# Side-chain swaps in a minibinder for a Thermococcus translation factor

The target is a translation factor from Thermococcus sp., or possibly one domain of it.

Target sequence: MGLLRRIFGGKRGGLEPGRPTGQIEVLEQCEGGKNHLRVRVLDGLVYPGYRVSKKGRMPIRRLMMKGREVDFAVEGDIVDVILDGELDAKAGDTLKVYIV

Starting binder sequence: MSPAERARRREIMREFAEELAGALGLRPLDEGGRYSIDRATPEHVALAVEFARSPEGKELLASDDPVLRRRARSAVRAVLRAQ

This is the structural model for those sequences.
């Protein structure tokens, strides 16, 4: 029995509609505006173009790690999230991430 | 990490790569475990998300072994880039 069977425990369809792909904890709102958050990924995965939800859903423009753009982030990663707009978030906030 | 644990983790990643590659039509870029795919369906993306949430996926994606970590992340990256 292969790894996919062990991970998924048999048959589950695709992502349930509206289910988040991940969750992030805001570590700080960085200088330069309200569009740059430093976060820890708590669960799942985060990808540019996915949306961070607090009141609305705000698209992620870029992910940065140690001054370099990265393709995605997963649980345990600490990354800078550059948003397409302003999001009023504070340290300790837990936010969900969605594809749309 | 003990040698036995490293060997077990390598086998898990090999099995993941084989199953994912077969199911998704992943094309190996080199013998180092890097992959590509032309187009990821919503089902492919769901598999990548569920892998990232699974105990095995979390361990591999955050592994202290750079070979295991890079291979696991490469498979996820290939799916995400093709969505």
């Amino acid at each position: 029995m292969g790894l996919l069977r062990r991970i998924f425990g048999g048959k589950r369809g695709g992502l349930e509609p509206g289910r988040p792909t991940g969750q992030i904890e805001v570590l700080e709102q960085c200088e330069g505006g309200k569009n740059h958050l430093r976060v820890r990924v708590l669960d799942g995965l985060v990808y540019p173009g996915y949306r961070v939800s607090k009141k609305g859903r705000m698209p992620i423009r870029r992910l940065m790690m140690k001054g370099r753009e990265v393709d995605f982030a997963v649980e345990g990663d600490i990354v800078d999230v550059i948003l397409d707009g302003e999001l009023d978030a504070k340290a300790g906030d837990t936010l969900k991430v969605y594809i749309v | 990490m003990s040698p036995a644990e490293r060997a077990r983790r390598r086998e898990i990643m090999r099995e993941f790569a084989e199953e994912l590659a077969g199911a998704l039509g992943l094309r190996p870029l080199d013998e180092g475990g890097r992959y590509s795919i032309d187009r990821a369906t919503p089902e492919h993306v769901a598999l990548a998300v569920e892998f990232a949430r699974s105990p095995e996926g979390k361990e591999l994606l955050a592994s202290d072994d750079p070979v295991l970590r890079r291979r696991a992340r490469s498979a996820v990256r290939a799916v995400l880039r093709a969505q």

All structures and binding effects here are computed rather than measured, and may be mistaken.

## Round 1: Ala46 to Leu, Lys58 to Phe

What verdict would you give swapping the binder's Ala46 to Leu and Lys58 to Phe?

Prediction: Unfavourable; binding goes down from the starting design, which remains the reference. The binder shifts its pose. In helix 2, Leu46 touches target Leu15 and Arg19, where Ala46 touches Gly14 and Leu15. In helix 3, Phe58 cannot keep lysine's salt bridge to target Glu75 and finds no lasting partner. Either swap could be responsible.

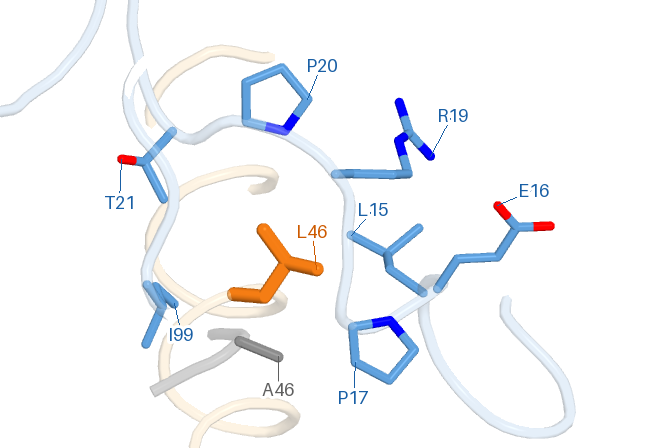
Ala46 to Leu near target Leu15 and Arg19, with the old side chain gray, the new one orange and target residues blue. The close-ups each come from a single predicted structure, whose polar contacts are dashed; some don't hold up in repeat predictions, and the text doesn't count them.

## Round 2: Ala46 to Leu, Arg81 to Asn

Are Ala46 to Leu and Arg81 to Asn expected to increase affinity?

Prediction: No; a large decrease is expected, and the reference stands. The variant has no reliable pose. Leucine may crowd the target's Gly14 and Leu15 loop, while neutral asparagine in helix 4 cannot reproduce Arg81's salt bridge to target Asp71. Their effects cannot be separated.

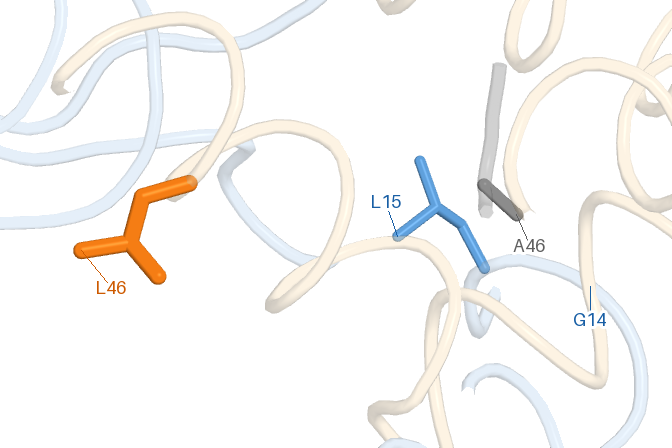
Ala46 to Leu, laid onto the earlier pose, beside target Gly14 and Leu15.

## Round 3: Glu50 to Asp, Val76 to Ile

Is the variant with Glu50 to Asp and Val76 to Ile likely to gain or lose affinity?

Prediction: Likely to lose a great deal, so neither swap is kept. Its placement on the target is uncertain. In the reference, Glu50 in helix 2 touches target Phe8 and pairs with Arg19, while Val76 in helix 4 rests against target Phe72. Shorter reach at 50 or extra bulk at 76 might spoil the fit.

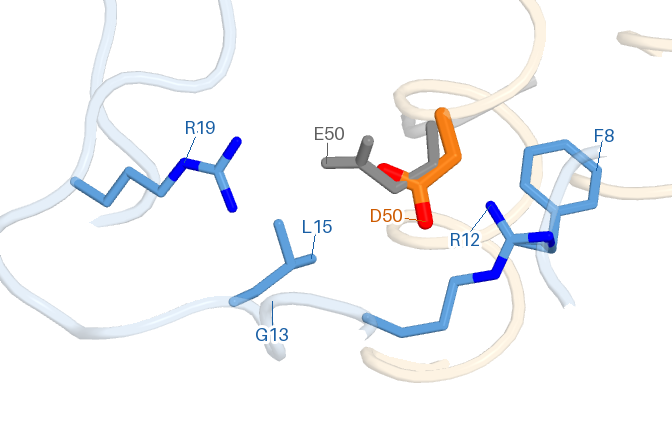
Glu50 to Asp near target Phe8 and Arg19.

## Round 4: Lys58 to Asn

Could Lys58 to Asn give the binder a tighter hold?

Prediction: No, a much looser hold, and the reference stays. No dependable pose emerges. Asparagine lacks the length and positive charge with which lysine meets target Glu75, suggesting that this salt bridge helps anchor the binder.

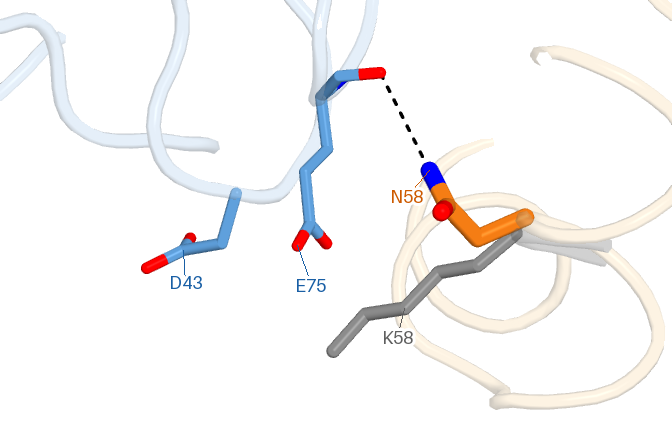
Lys58 to Asn near target Asp43 and Glu75.

## Round 5: Leu61 to Asn

What is your verdict on Leu61 to Asn?

Prediction: Strongly unfavourable; binding falls sharply, and the swap is dropped. Leu61 in helix 3 makes a hydrophobic contact with target Val74. Polar asparagine probably suits that surface poorly, although the variant's pose is too uncertain to tell.

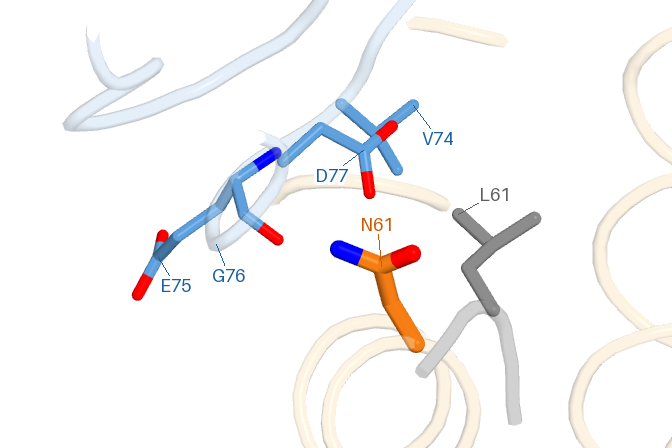
Leu61 to Asn, laid onto the earlier pose, near target Val74 and Glu75.

## Round 6: Glu19 to Gln, Gln83 to Leu

Are Glu19 to Gln and Gln83 to Leu expected to raise affinity?

Prediction: No; a decrease is expected, leaving the reference unchanged. Glu19 in helix 1 hydrogen-bonds to the backbone of target Leu3 and Leu4; Gln19 bonds to the Met1 backbone instead, still touching Leu4. At the binder's tip, Leu83 gives up glutamine's packing against target Tyr47 and Tyr50 and its hydrogen bond to Tyr50. Both losses could contribute.

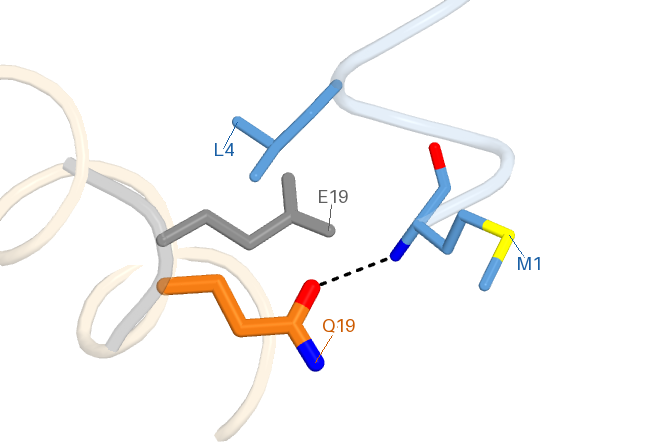
Glu19 to Gln near target Met1 and Leu4, with the old binder laid onto the new pose.

## Round 7: Arg73 to Leu, Leu80 to Trp

Assess whether Arg73 to Leu with Leu80 to Trp is likely to gain or lose affinity.

Prediction: Likely to lose heavily, so the reference holds. No convincing pose is found. In helix 4, Arg73 lies against target Phe72 and forms a salt bridge with Asp77, which leucine cannot do. Leu80 nestles among target Leu45, Tyr47 and Phe72, where tryptophan may be too large.

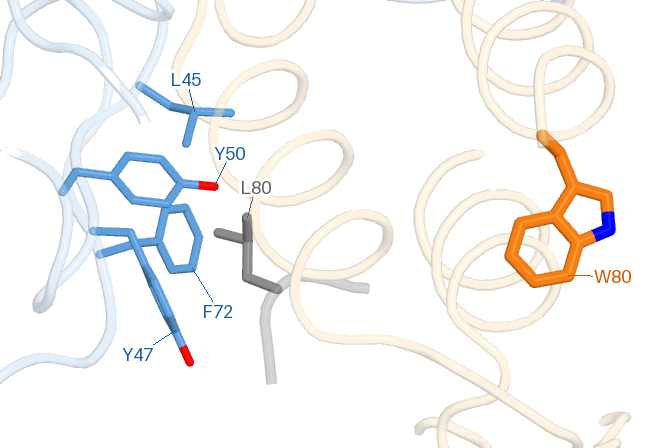
Leu80 to Trp, laid onto the earlier pose, among target Leu45, Tyr47, Tyr50 and Phe72.

## Round 8: Phe16 to His

Could Phe16 to His tighten the binder's hold?

Prediction: Yes, a tighter hold, and this variant becomes the reference. In helix 1, histidine touches target Leu3 just as phenylalanine does. Elsewhere, binder Ala23 now meets target Leu4 and binder Glu43 hydrogen-bonds to the target Gly13 backbone, while Gln83 loses touch with target Tyr47. The smaller, more polar ring may let the binder settle differently.

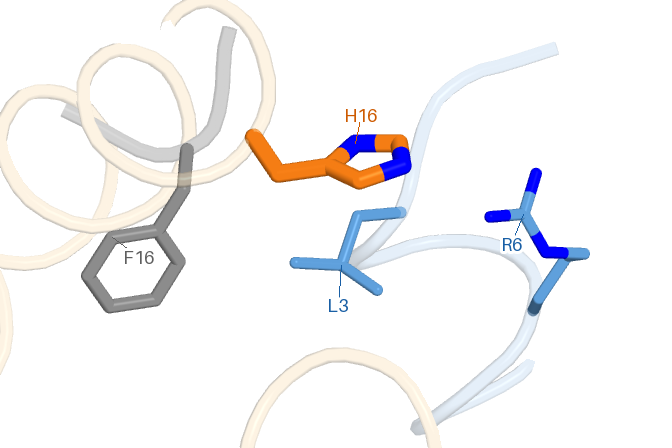
Phe16 to His near target Leu3 and Arg6, with the old binder laid onto the new pose.

## Round 9: Glu31 to Asp, Leu47 to Ala

What verdict would you give Glu31 to Asp with Leu47 to Ala?

Prediction: Favourable; binding goes up, and both swaps join His16 in the reference. Loop position 31 has no lasting target contact either way. In helix 2, Leu47 touches target Leu4 and Phe8, whereas Ala47 keeps only Phe8. Backbone hydrogen bonds to target Leu4 and Gly13 also disappear. The contacts do not explain the gain, and neither swap can be credited alone.

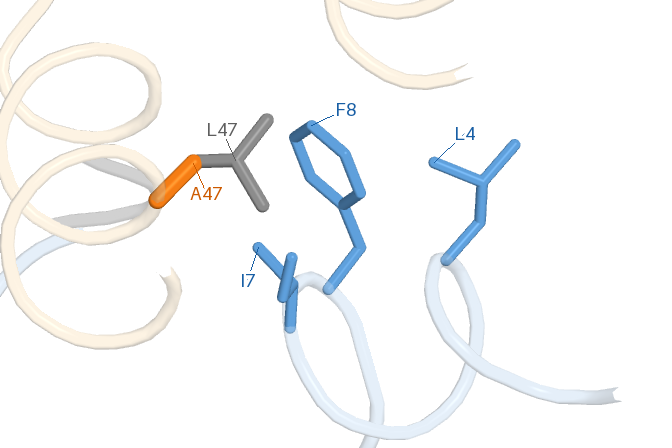
Leu47 to Ala beside target Leu4, Ile7 and Phe8.

## Round 10: Ile37 to Leu

Is Ile37 to Leu expected to increase affinity?

Prediction: No; little change is expected, and the reference keeps isoleucine. Neither side chain engages the target from this binder loop, which fits the flat result for two similar hydrophobic residues.

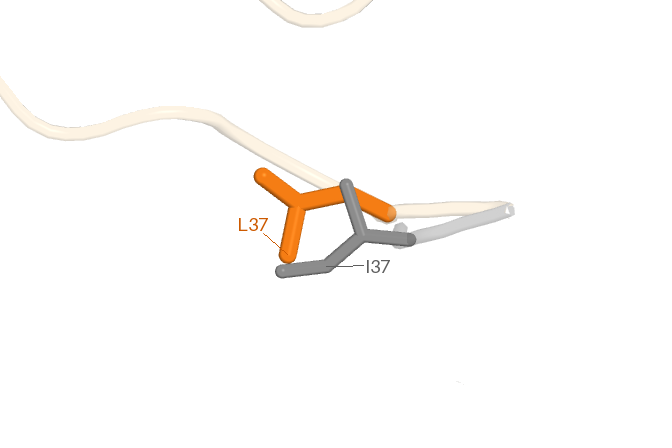
Ile37 to Leu, with no target residue near enough to draw.

## Round 11: Glu50 to Asp

Is Glu50 to Asp alone likely to gain or lose affinity?

Prediction: Likely to lose affinity, so Glu50 stays. Both acids form a salt bridge with target Arg19, so the contacts alone leave the drop unexplained. The shorter aspartate may reach its partner with poorer geometry.

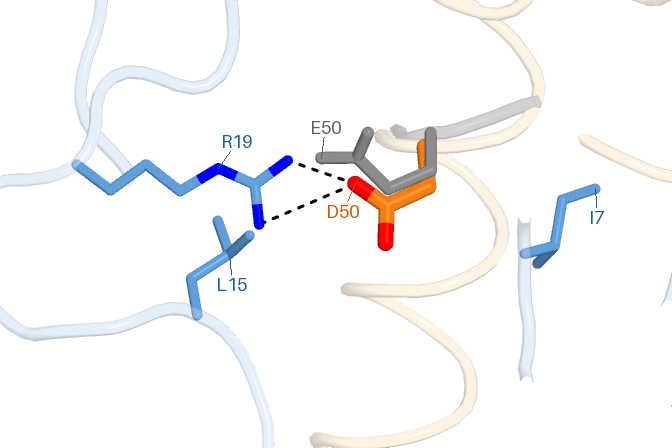
Glu50 to Asp near target Ile7, Leu15 and Arg19.

## Round 12: Gln83 to Gly

Could Gln83 to Gly give a tighter hold?

Prediction: No, a far looser hold, and the swap is discarded. In this reference, Gln83 lies against target Tyr47 and Tyr50 and hydrogen-bonds to Tyr50. Glycine, like leucine in round 6, keeps none of this, suggesting that the site needs a side chain able to pack and hydrogen-bond.

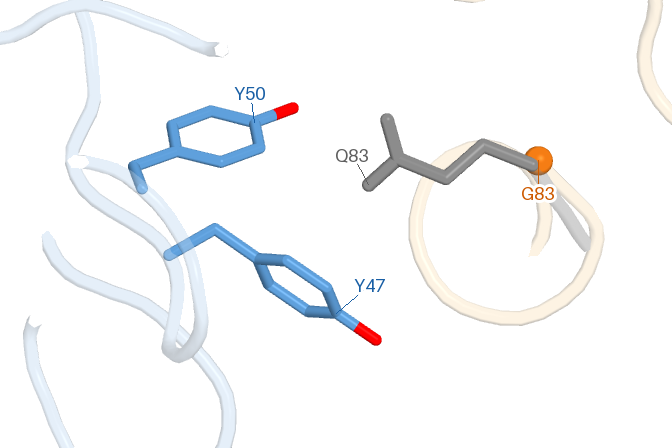
Gln83 to Gly beside target Tyr47 and Tyr50.

## Round 13: Lys58 to Val

How would you judge Lys58 to Val?

Prediction: Strongly unfavourable; binding drops steeply, and Lys58 stays. Short, uncharged valine loses the salt bridge and packing with target Glu75. Phenylalanine and asparagine are also neutral, so the missing positive charge is a plausible common cause.

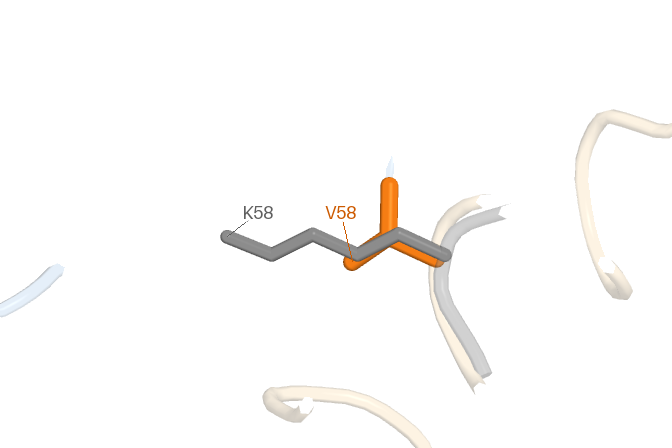
Lys58 to Val, with the old binder laid onto the new pose and no target residue near enough to draw.

## Round 14: Ala47 to Trp

Is Ala47 to Trp expected to raise affinity?

Prediction: No; a decrease is expected, so Ala47 remains. Tryptophan touches target Ile7 in place of Phe8. Binder Phe51 loses Ile7, and binder His16 and Glu56 lose target Leu3. The bulky ring seems to displace the target's N-terminal helix.

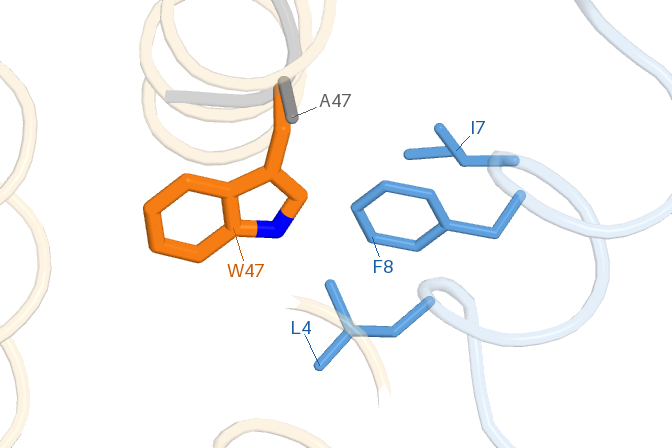
Ala47 to Trp beside target Leu4, Ile7 and Phe8.

## Round 15: Ala23 to Glu, Glu50 to Asp

Assess whether Ala23 to Glu with Glu50 to Asp is likely to gain or lose affinity.

Prediction: Likely to lose affinity; the reference stands. Ala23 in helix 1 touches target Leu4 and Phe8. Glu23 keeps Leu4 but trades Phe8 for Arg5, hydrogen-bonding to its backbone. Asp50 still pairs with target Arg19, while binder Glu56 loses its salt bridge to target Arg6. Asp50 is unfavourable alone, so Glu23's share is unclear.

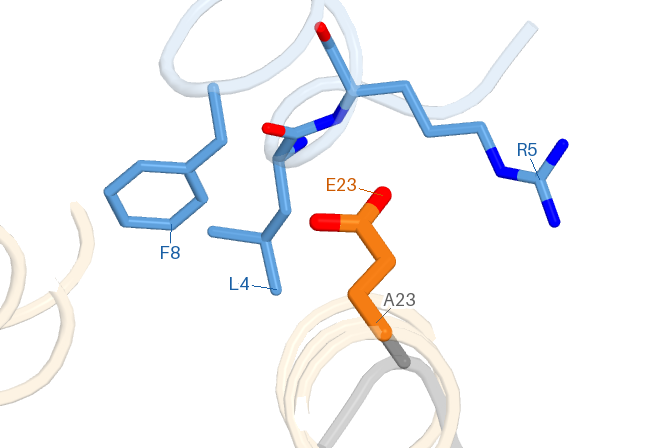
Ala23 to Glu near target Leu4, Arg5 and Phe8.

## Round 16: Met13 to Tyr, Ala62 to Gly

Could Met13 to Tyr and Ala62 to Gly tighten the hold?

Prediction: No, a looser hold, and neither swap is kept. Neither position, in helices 1 and 3 respectively, engages the target before or after. Binder Arg53 gains contact with target Thr21, while His16 loses target Leu3. Any cause is probably indirect, perhaps glycine loosening its helix.

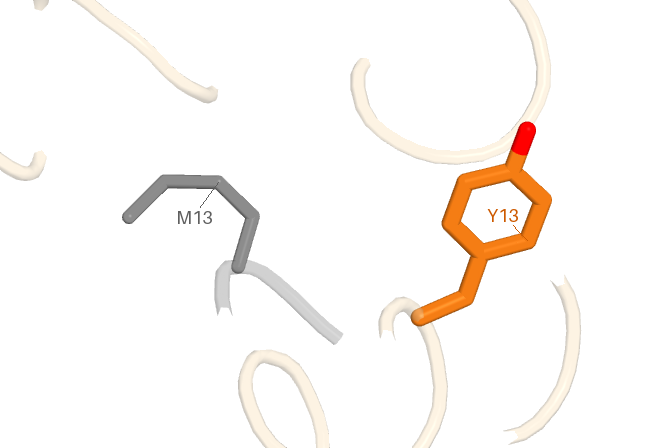
Met13 to Tyr, with the old binder laid onto the new pose and no target residue near enough to draw.

## What this target wants from a binder

The best design is the reference from round 9, carrying Phe16 to His, Glu31 to Asp and Leu47 to Ala. It is predicted to bind far better than the start, with a confidently modelled interface.

Final binder sequence: MSPAERARRREIMREHAEELAGALGLRPLDDGGRYSIDRATPEHVAAAVEFARSPEGKELLASDDPVLRRRARSAVRAVLRAQ

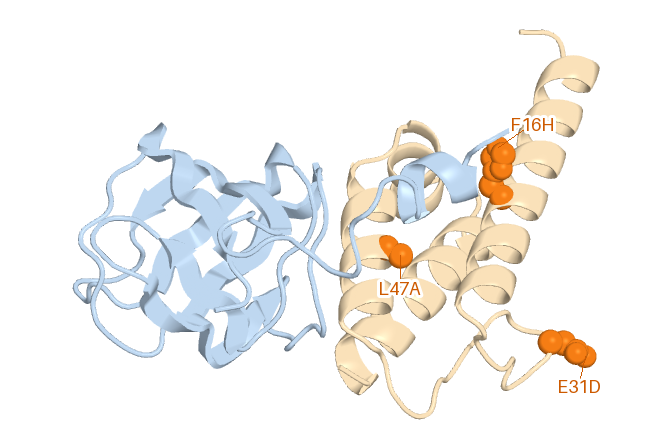
The whole final complex, with the target pale blue, the binder pale orange and side chains that differ from the start as orange spheres.

The predictions favour a long, positive side chain at binder position 58 for target Glu75, a hydrophobic one at 61 for Val74, glutamate over aspartate at 50 for Arg19, and glutamine at 83 for Tyr47 and Tyr50. Against the target's N-terminal helix, they favour modest size: histidine at 16 beside Leu3 and alanine at 47 beside Phe8.

The modelled interface also rests on binder Arg73, Arg77 and Arg81 pairing with target Asp77 and Asp71, and on Val76 and Leu80 covering target Phe72. Binder Val49 and Ala52 meet target Leu45, and Arg53 pairs with Asp43. None of these is tested singly.

The predictions argue against neutralizing Lys58, making position 61 polar, stripping the side chain from 83 or putting tryptophan at 47. With less certainty, since those swaps come in pairs, they also discourage enlarging Ala46 or Leu80 and removing the helix 4 arginines.